Side-chain swaps in a minibinder against a Cellvibrionales cytochrome c

The target is a cytochrome c from Cellvibrionales, a member of a family of heme proteins best known for carrying electrons. Its binding site is a patch of short helices and neighboring loops, and the binder is an 80-residue design that meets it with two helices. Every structure and every change in binding described here comes from computer prediction, with nothing measured at the bench.

Target sequence: MKYIYKLFFWFTLSLPLIDSCYAANINDGKDKAVACAGCHGVNGISRNPMWPNLAGQNSGYLSLQLRNFRDGKRINSIMNTLSKTLTNEDIDNLAAYYSSLR

Starting binder: SRLRRLKRILKEIAKLQQENMEYSAEFQEKMQKLEEEQKKAGKGSPKPEEEIAERFLSLALEYGQRIVENQKKIEKLLES

Folding the sequences together gives this model.
């Protein structure tokens, strides 16, 4: 397999052309979602009408709203606080996780 | 019988789901009290914002861990 490294290197050069295409990781999102479960439900179904269901929501919408909460563009003291330390990777992983739920 | 086994599994899942509903209700009540404390604290309170934020996160993690633990038990029952 001495040339397989060069083939993988060639494919990695192609990957930077779609730099924003790193794959969100559902399992990492599930691990990160522990703090979210009390409000949004472990299955993404909230029992409180003040907090939205997240299960099946479009992942792009989830990512955008989490960034808006973190960055102060959308105001809610609880969500602003809980999202404050989330990285973009964390946000995309959470969005992938919740969007995969039904 | 297979039917009897299925009924036992579903009953155990329902019990775990009920526990999670109770945890969620306790958590929501405590979150509401903390929000009320935050509102009363306003600009006239000596409490720092970081202390209140840490209490929200600590509460969310405590109840989130209990709820996720029960969900893992449910998932194991569904695989059995």
């Amino acid at each position: 397999m001495k040339y397989i490294y060069k083939l993988f290197f060639w494919f990695t050069l192609s990957l930077p052309l779609i730099d924003s295409c790193y794959a969100a990781n559902i399992n990492d999102g599930k691990d990160k979602a522990v703090a979210c479960a009390g409000c949004h439900g472990v299955n993404g179904i909230s029992r409180n009408p003040m907090w939205p269901n997240l299960a099946g929501q479009n992942s792009g919408y989830l990512s955008l709203q989490l960034r808006n909460f973190r960055d102060g563009k959308r105001i809610n003291s609880i969500m602003n606080t809980l999202s404050k330390t989330l990285t973009n990777e964390d946000i995309d992983n959470l969005a992938a996780y919740y969007s995969s739920l039904r | 019988s297979r039917l009897r086994r299925l009924k036992r599994i579903l009953k155990e899942i329902a019990k775990l789901q009920q526990e999670n509903m109770e945890y969620s209700a306790e958590f929501q009540e405590k979150m509401q009290k903390l929000e009320e404390e935050q509102k009363k604290a306003g600009k006239g309170s000596p409490k720092p914002e970081e202390e209140i934020a840490e209490r929200f996160l600590s509460l969310a993690l405590e109840y989130g861990q209990r709820i996720v633990e029960n969900q893992k038990k449910i998932e194991k029952l569904l695989e059995s």

On the target, one helical stretch carries Val34, Ala35, Gly38 and Cys39, another carries Ile78, Thr81 and Leu82, and loops contribute Val42, Asn48 and Trp51. In the binder's first helix, Phe27 lies over target Gly38 and Cys39, Gln28 hydrogen-bonds to Asn48 and rests against Trp51, and Met31 and Glu35 meet Ile78. In its second helix, Ala53, Phe56 and Leu57 face target Thr81, Ile78 and Leu82, respectively. Farther along, binder Leu61 meets target Ala35, Gln65 and Val68 cover Val34, Ile67 and Gln71 cover Val42, and Glu75 forms a salt bridge with Lys30.

Each mutant is built on, and compared with, the best design so far, which we call the working design. All swaps are in the binder. Light contacts shift somewhat between models, so a residue's partners can vary even when it is left alone.

A60Y on the binder: predicted binding goes down relative to the working design. Binder Ala60, in the second helix, only grazes target Val34, Ala35 and Leu82. With tyrosine there, the binder can no longer be placed on the target with confidence. A likely reading is that the gap is too shallow for an aromatic ring, and the alanine stays.

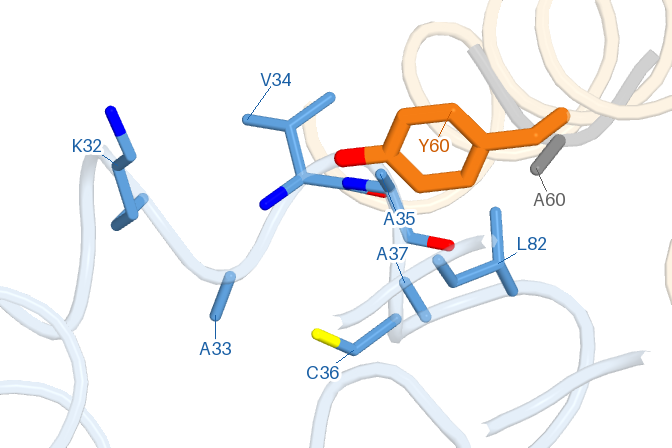
A60Y laid onto the earlier design's pose near target Val34, Ala35 and Leu82, with the old side chain in gray, the new one in orange and target residues in blue. The close-ups each come from a single predicted structure, whose polar contacts are dashed; the description keeps to bonds found in a majority of the models.

The A60L variant is predicted to bind the target worse. Leucine is smaller than tyrosine and has no hydroxyl, yet it too replaces alanine's light contacts with an uncertain placement. Together the two mutants suggest that size is the trouble: a residue that makes little contact does not necessarily have room to grow. Ala60 is kept.

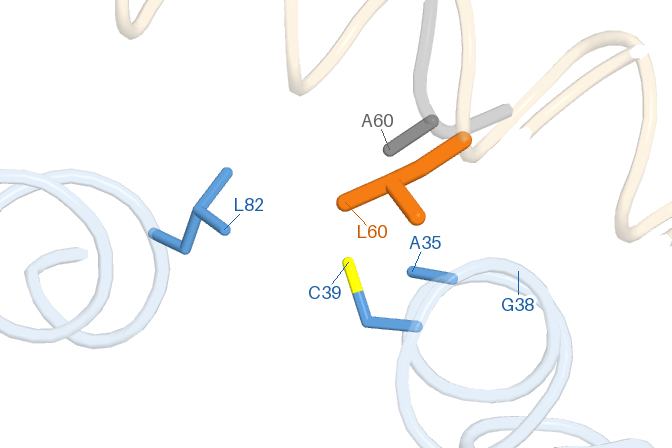
A60L with target Ala35, Gly38, Cys39 and Leu82.

If E35K is made, the binder is expected to bind about equally well. Binder Glu35, in the first helix, leans against target Ile78, whereas lysine just brushes it. Reversing the charge and loosening that contact cost little, which suggests that neither matters much in this design. The glutamate stays.

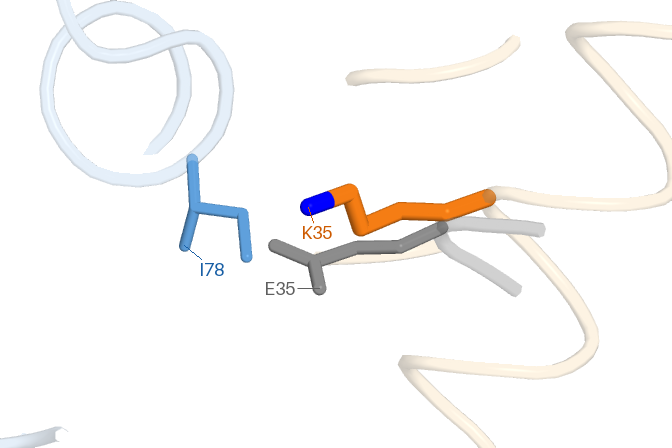
E35K beside target Ile78.

M21D in the binder: likely a better binder than the working design, by the prediction. Met21, in the first helix, hardly reaches Arg47 in a target loop. Aspartate sits against that arginine and forms a salt bridge with it. The gain plausibly comes from giving a positive side chain a negative partner, which methionine cannot be. M21D enters the working design.

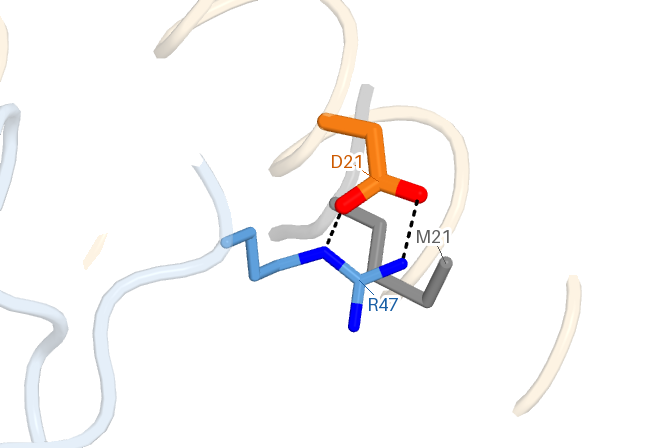
M21D beside target Arg47.

Q71M on the binder: predicted binding falls steeply. Gln71, in the second helix, rests on target Val42, and with methionine the model finds no dependable arrangement of the complex. Methionine looks like a natural partner for valine, and the contacts do not explain why it fares so poorly. The polar amide may suit a partly exposed spot, but that is a guess. Gln71 is kept.

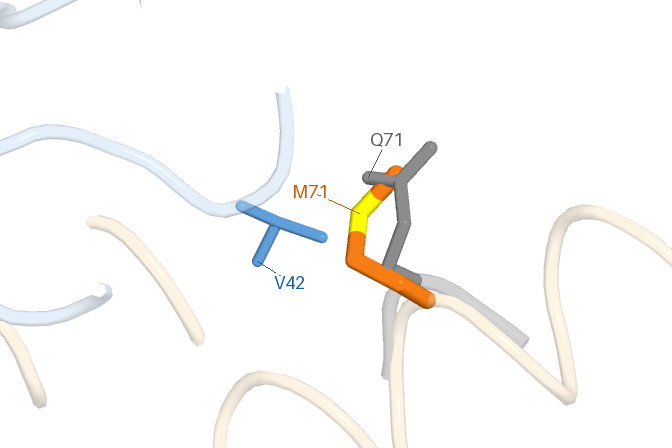
Q71M beside target Val42.

The M31G+E35H variant is predicted to bind the target worse. In the working design, binder Met31 lies against target Leu82, while Glu35 touches Ser77 and hydrogen-bonds to it. Glycine makes no consistent contact, and histidine only skims Ser77, without the hydrogen bond. Glycine also tends to destabilize helices. Since the swaps come together, we cannot divide the loss between them, and neither is kept.

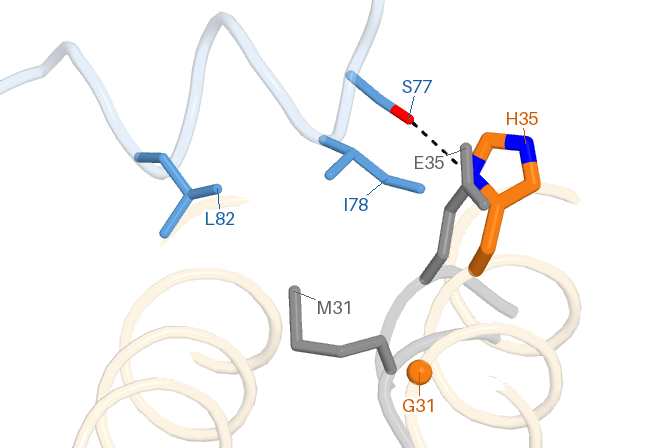
M31G+E35H with target Ser77, Ile78 and Leu82.

If F56M is made, the binder is expected to bind better. Phe56, in the second helix, contacts target Thr81 in the current model, while methionine lies against both Ile78 and Thr81. A flexible chain may follow these branched side chains more closely than a rigid ring can. The first helix adjusts too: binder Gln28 gains a hydrogen bond to the backbone of target Gly38 as Ser24 loses its own, and binder Gln38 gains one to target Thr81. The benefit may therefore be spread across the interface. F56M is carried forward.

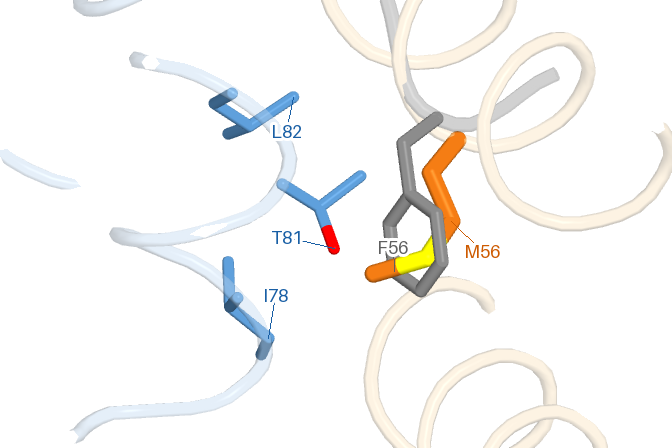
F56M with target Ile78, Thr81 and Leu82.

A53E in the binder: likely on par with the working design, according to the model. Ala53, in the second helix, now has only slight contact with target Thr81. Glutamate settles against Thr81 and forms a salt bridge with Lys84, but no clear gain follows. An exposed ion pair may only just repay the cost of shedding water and immobilizing two long side chains. Ala53 stays.

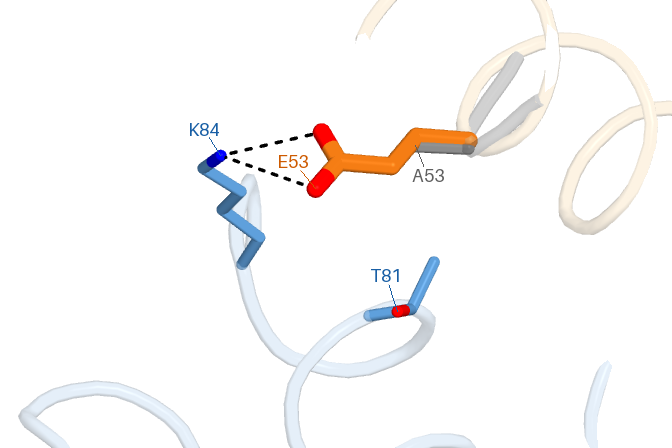
A53E with target Thr81 and Lys84.

A53L on the binder: predicted binding goes down. Leucine extends alanine's slight contact into packing against target Thr81 and Lys84. Elsewhere, binder Ser24 regains its hydrogen bond to the Gly38 backbone, but Leu61 loses contact with target Ala35. Added bulk may shift the second helix, and leucine has no charge to offer Lys84 in compensation, as glutamate does. The swap is dropped.

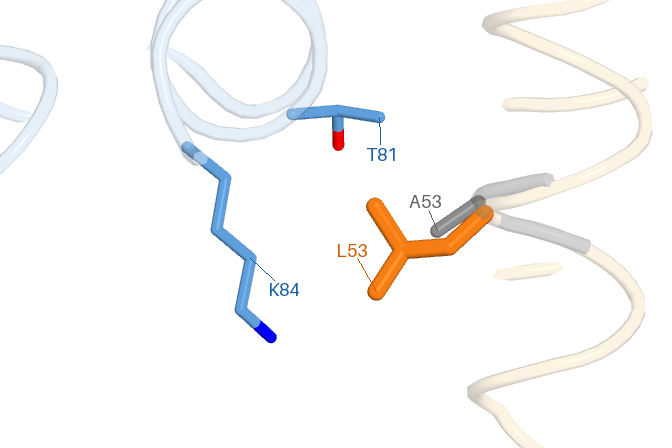
A53L with target Thr81 and Lys84.

The L57R variant is predicted to bind the target better. Leu57, in the second helix, scarcely reaches target Leu82 in the working design. Arginine lies along Leu82 and Thr85 and hydrogen-bonds to the backbone of Thr81. It probably suits this spot because its long stem provides nonpolar contact while its tip donates to a backbone carbonyl. In addition, binder Ser24 recovers its bond to the Gly38 backbone, and Leu61 moves from target Ala35 to Val34. L57R joins the working design.

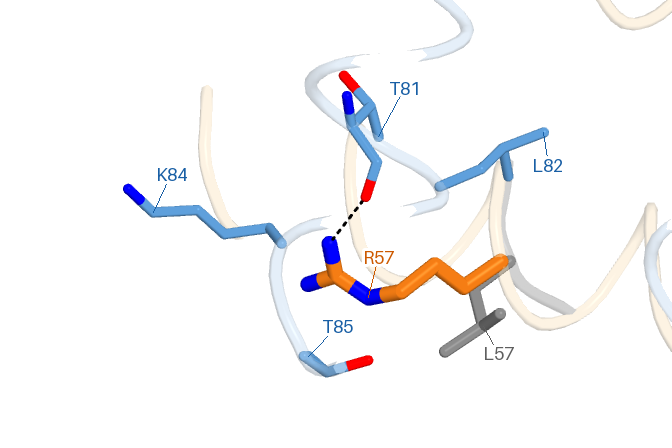
L57R with target Thr81, Leu82, Lys84 and Thr85.

If F27N+E35D is made, the binder is expected to bind better. Binder Phe27 covers target Gly38 and Cys39, which asparagine only grazes. At position 35, aspartate retains glutamate's hydrogen bond to target Ser77 and its contact with Ile78, though it no longer packs against Ser77. Elsewhere, binder Met31 gains contact with target Leu82, and Ile67 with Val42. Smaller side chains may let the helices settle more closely, but neither swap can be credited alone. Both are carried forward.

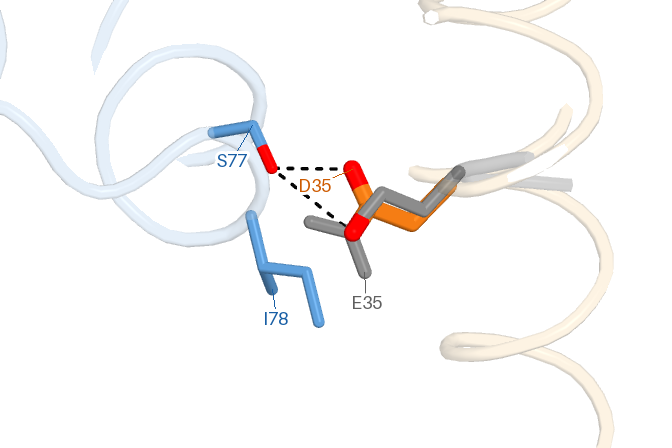
The E35D swap of F27N+E35D, with target Ser77 and Ile78.

A53I in the binder: likely a poorer binder than the working design, by the prediction. Isoleucine presses on target Thr81 more than alanine does, and binder Gln32 picks up contact with target Trp51. However, binder Arg57 comes away from Leu82, and Leu61 from Val34. As with leucine, a larger hydrophobic residue here seems to gain local contact at the expense of packing farther along the helix. Ala53 is kept.

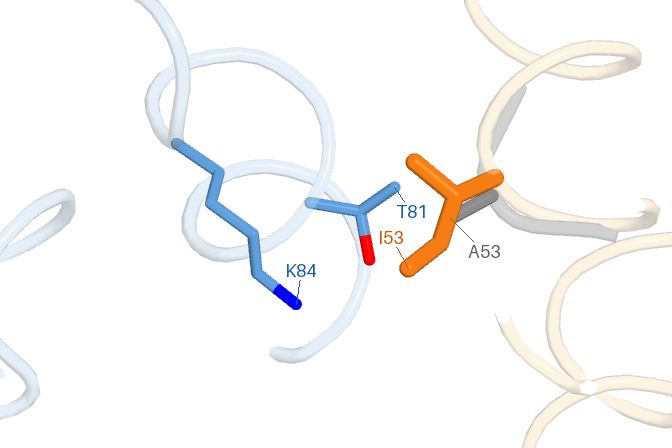
A53I with target Thr81 and Lys84.

L61M on the binder: predicted binding is essentially flat. Leucine and methionine both rest against target Val34 from the second helix. They are similar in size and both nonpolar, so either apparently does the job. Leu61 stays.

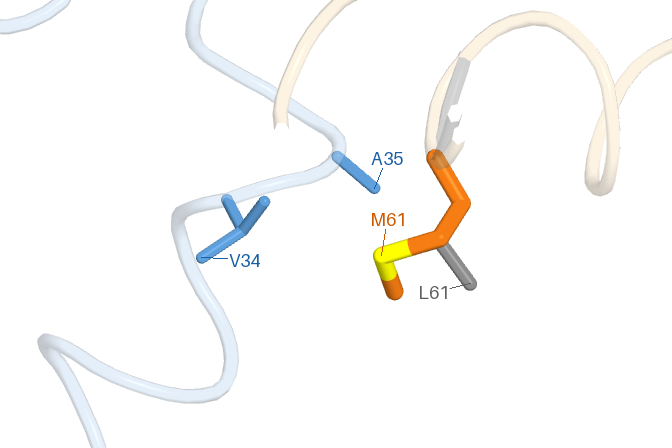
L61M with target Val34 and Ala35.

The M31Y variant is predicted to bind the target worse. Binder Met31 now lies against both Ile78 and Leu82 of the target, and tyrosine touches the same pair, so the contacts alone do not explain the loss. A stiff ring with a hydroxyl may fit this aliphatic surface less comfortably. The swap is dropped.

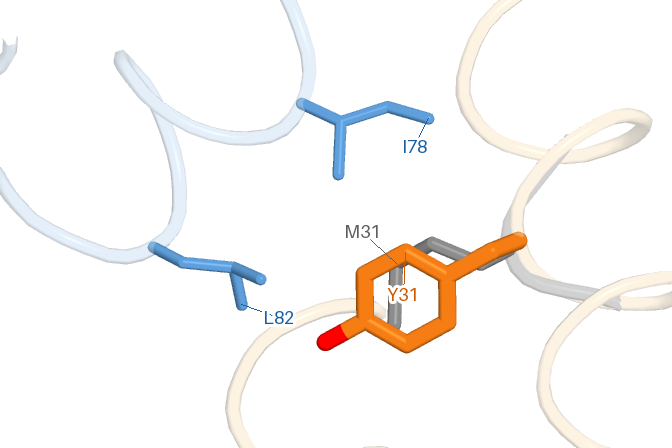
M31Y with target Ile78 and Leu82.

If M31R is made, the binder is expected to bind worse. Arginine keeps methionine's contact with target Ile78 but trades Leu82 for Trp51, and binder Gln28 loses its hydrogen bond to the Gly38 backbone. Taken with tyrosine, and more tentatively with the paired glycine swap, this suggests that the position prefers a flexible, nonpolar side chain of moderate size. Met31 stays.

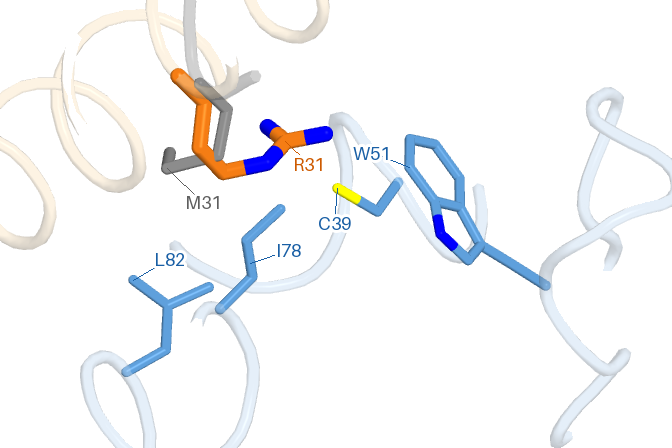
M31R with target Cys39, Trp51, Ile78 and Leu82.

N27D in the binder: likely on par with the working design, according to the model. Asparagine and aspartate have nearly the same shape, and both only skim target Gly38 and Cys39. The added charge finds no partner and seems to make little difference. Asn27 stays.

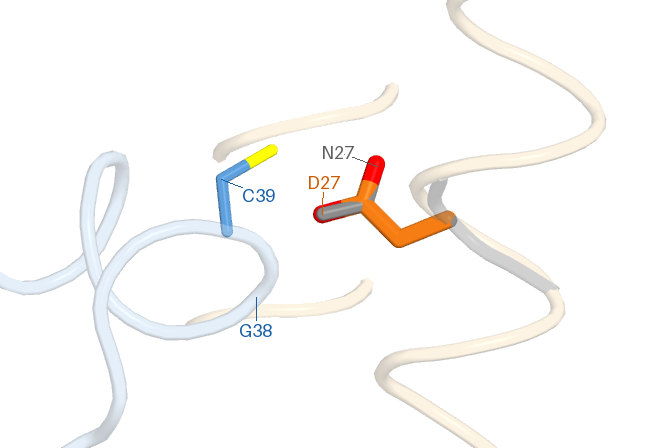
N27D with target Gly38 and Cys39.

The best design overall is thus M21D+F27N+E35D+F56M+L57R. It is predicted to bind far better than the starting design, and its interface is modelled with confidence.

Final binder: SRLRRLKRILKEIAKLQQENDEYSAENQEKMQKLDEEQKKAGKGSPKPEEEIAERMRSLALEYGQRIVENQKKIEKLLES

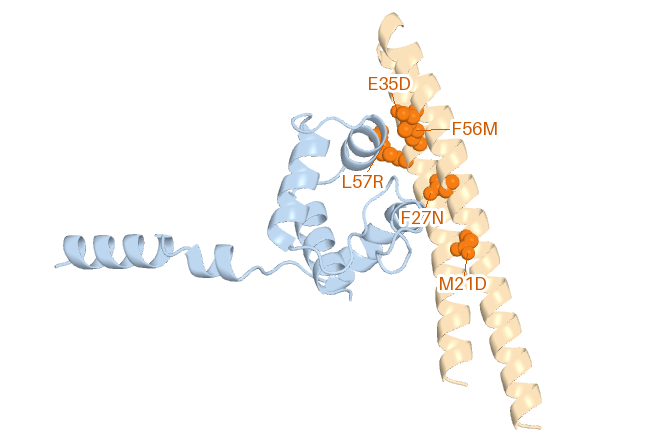
The whole final complex, with the target in pale blue, the binder in pale orange and the side chains that differ from the start as orange spheres.

Against this target, the predictions favor flexible nonpolar packing bordered by well-placed polar groups. Methionines at binder positions 31 and 56 cover target Ile78 and its neighbors Leu82 and Thr81. Along the second helix, Ala60 fits against target Ala35, leucine or methionine at 61 joins Gln65 and Val68 over Val34, Ile67 meets Ala37 and Val42, and Gln71 also rests on Val42.

Around that packing, they favor aspartate at binder position 21 for target Arg47, and arginine at 57 to span Leu82 and Thr85 while bonding to the Thr81 backbone. Binder Ser24 and Gln28 hydrogen-bond to the Gly38 backbone, Gln28 also to Asn48, and Gln38 to Thr81, though these residues are never swapped. Small polar residues at 27 and 35 are favored as a pair, with asparagine or aspartate serving at 27 and Asp35 bonding to target Ser77.

The predictions argue against bulk at binder position 60, larger hydrophobic residues at 53, tyrosine or arginine at 31, the M31G+E35H pair and, most strongly, methionine in place of Gln71. They favor a new contact mainly when the rest of the interface stays well seated.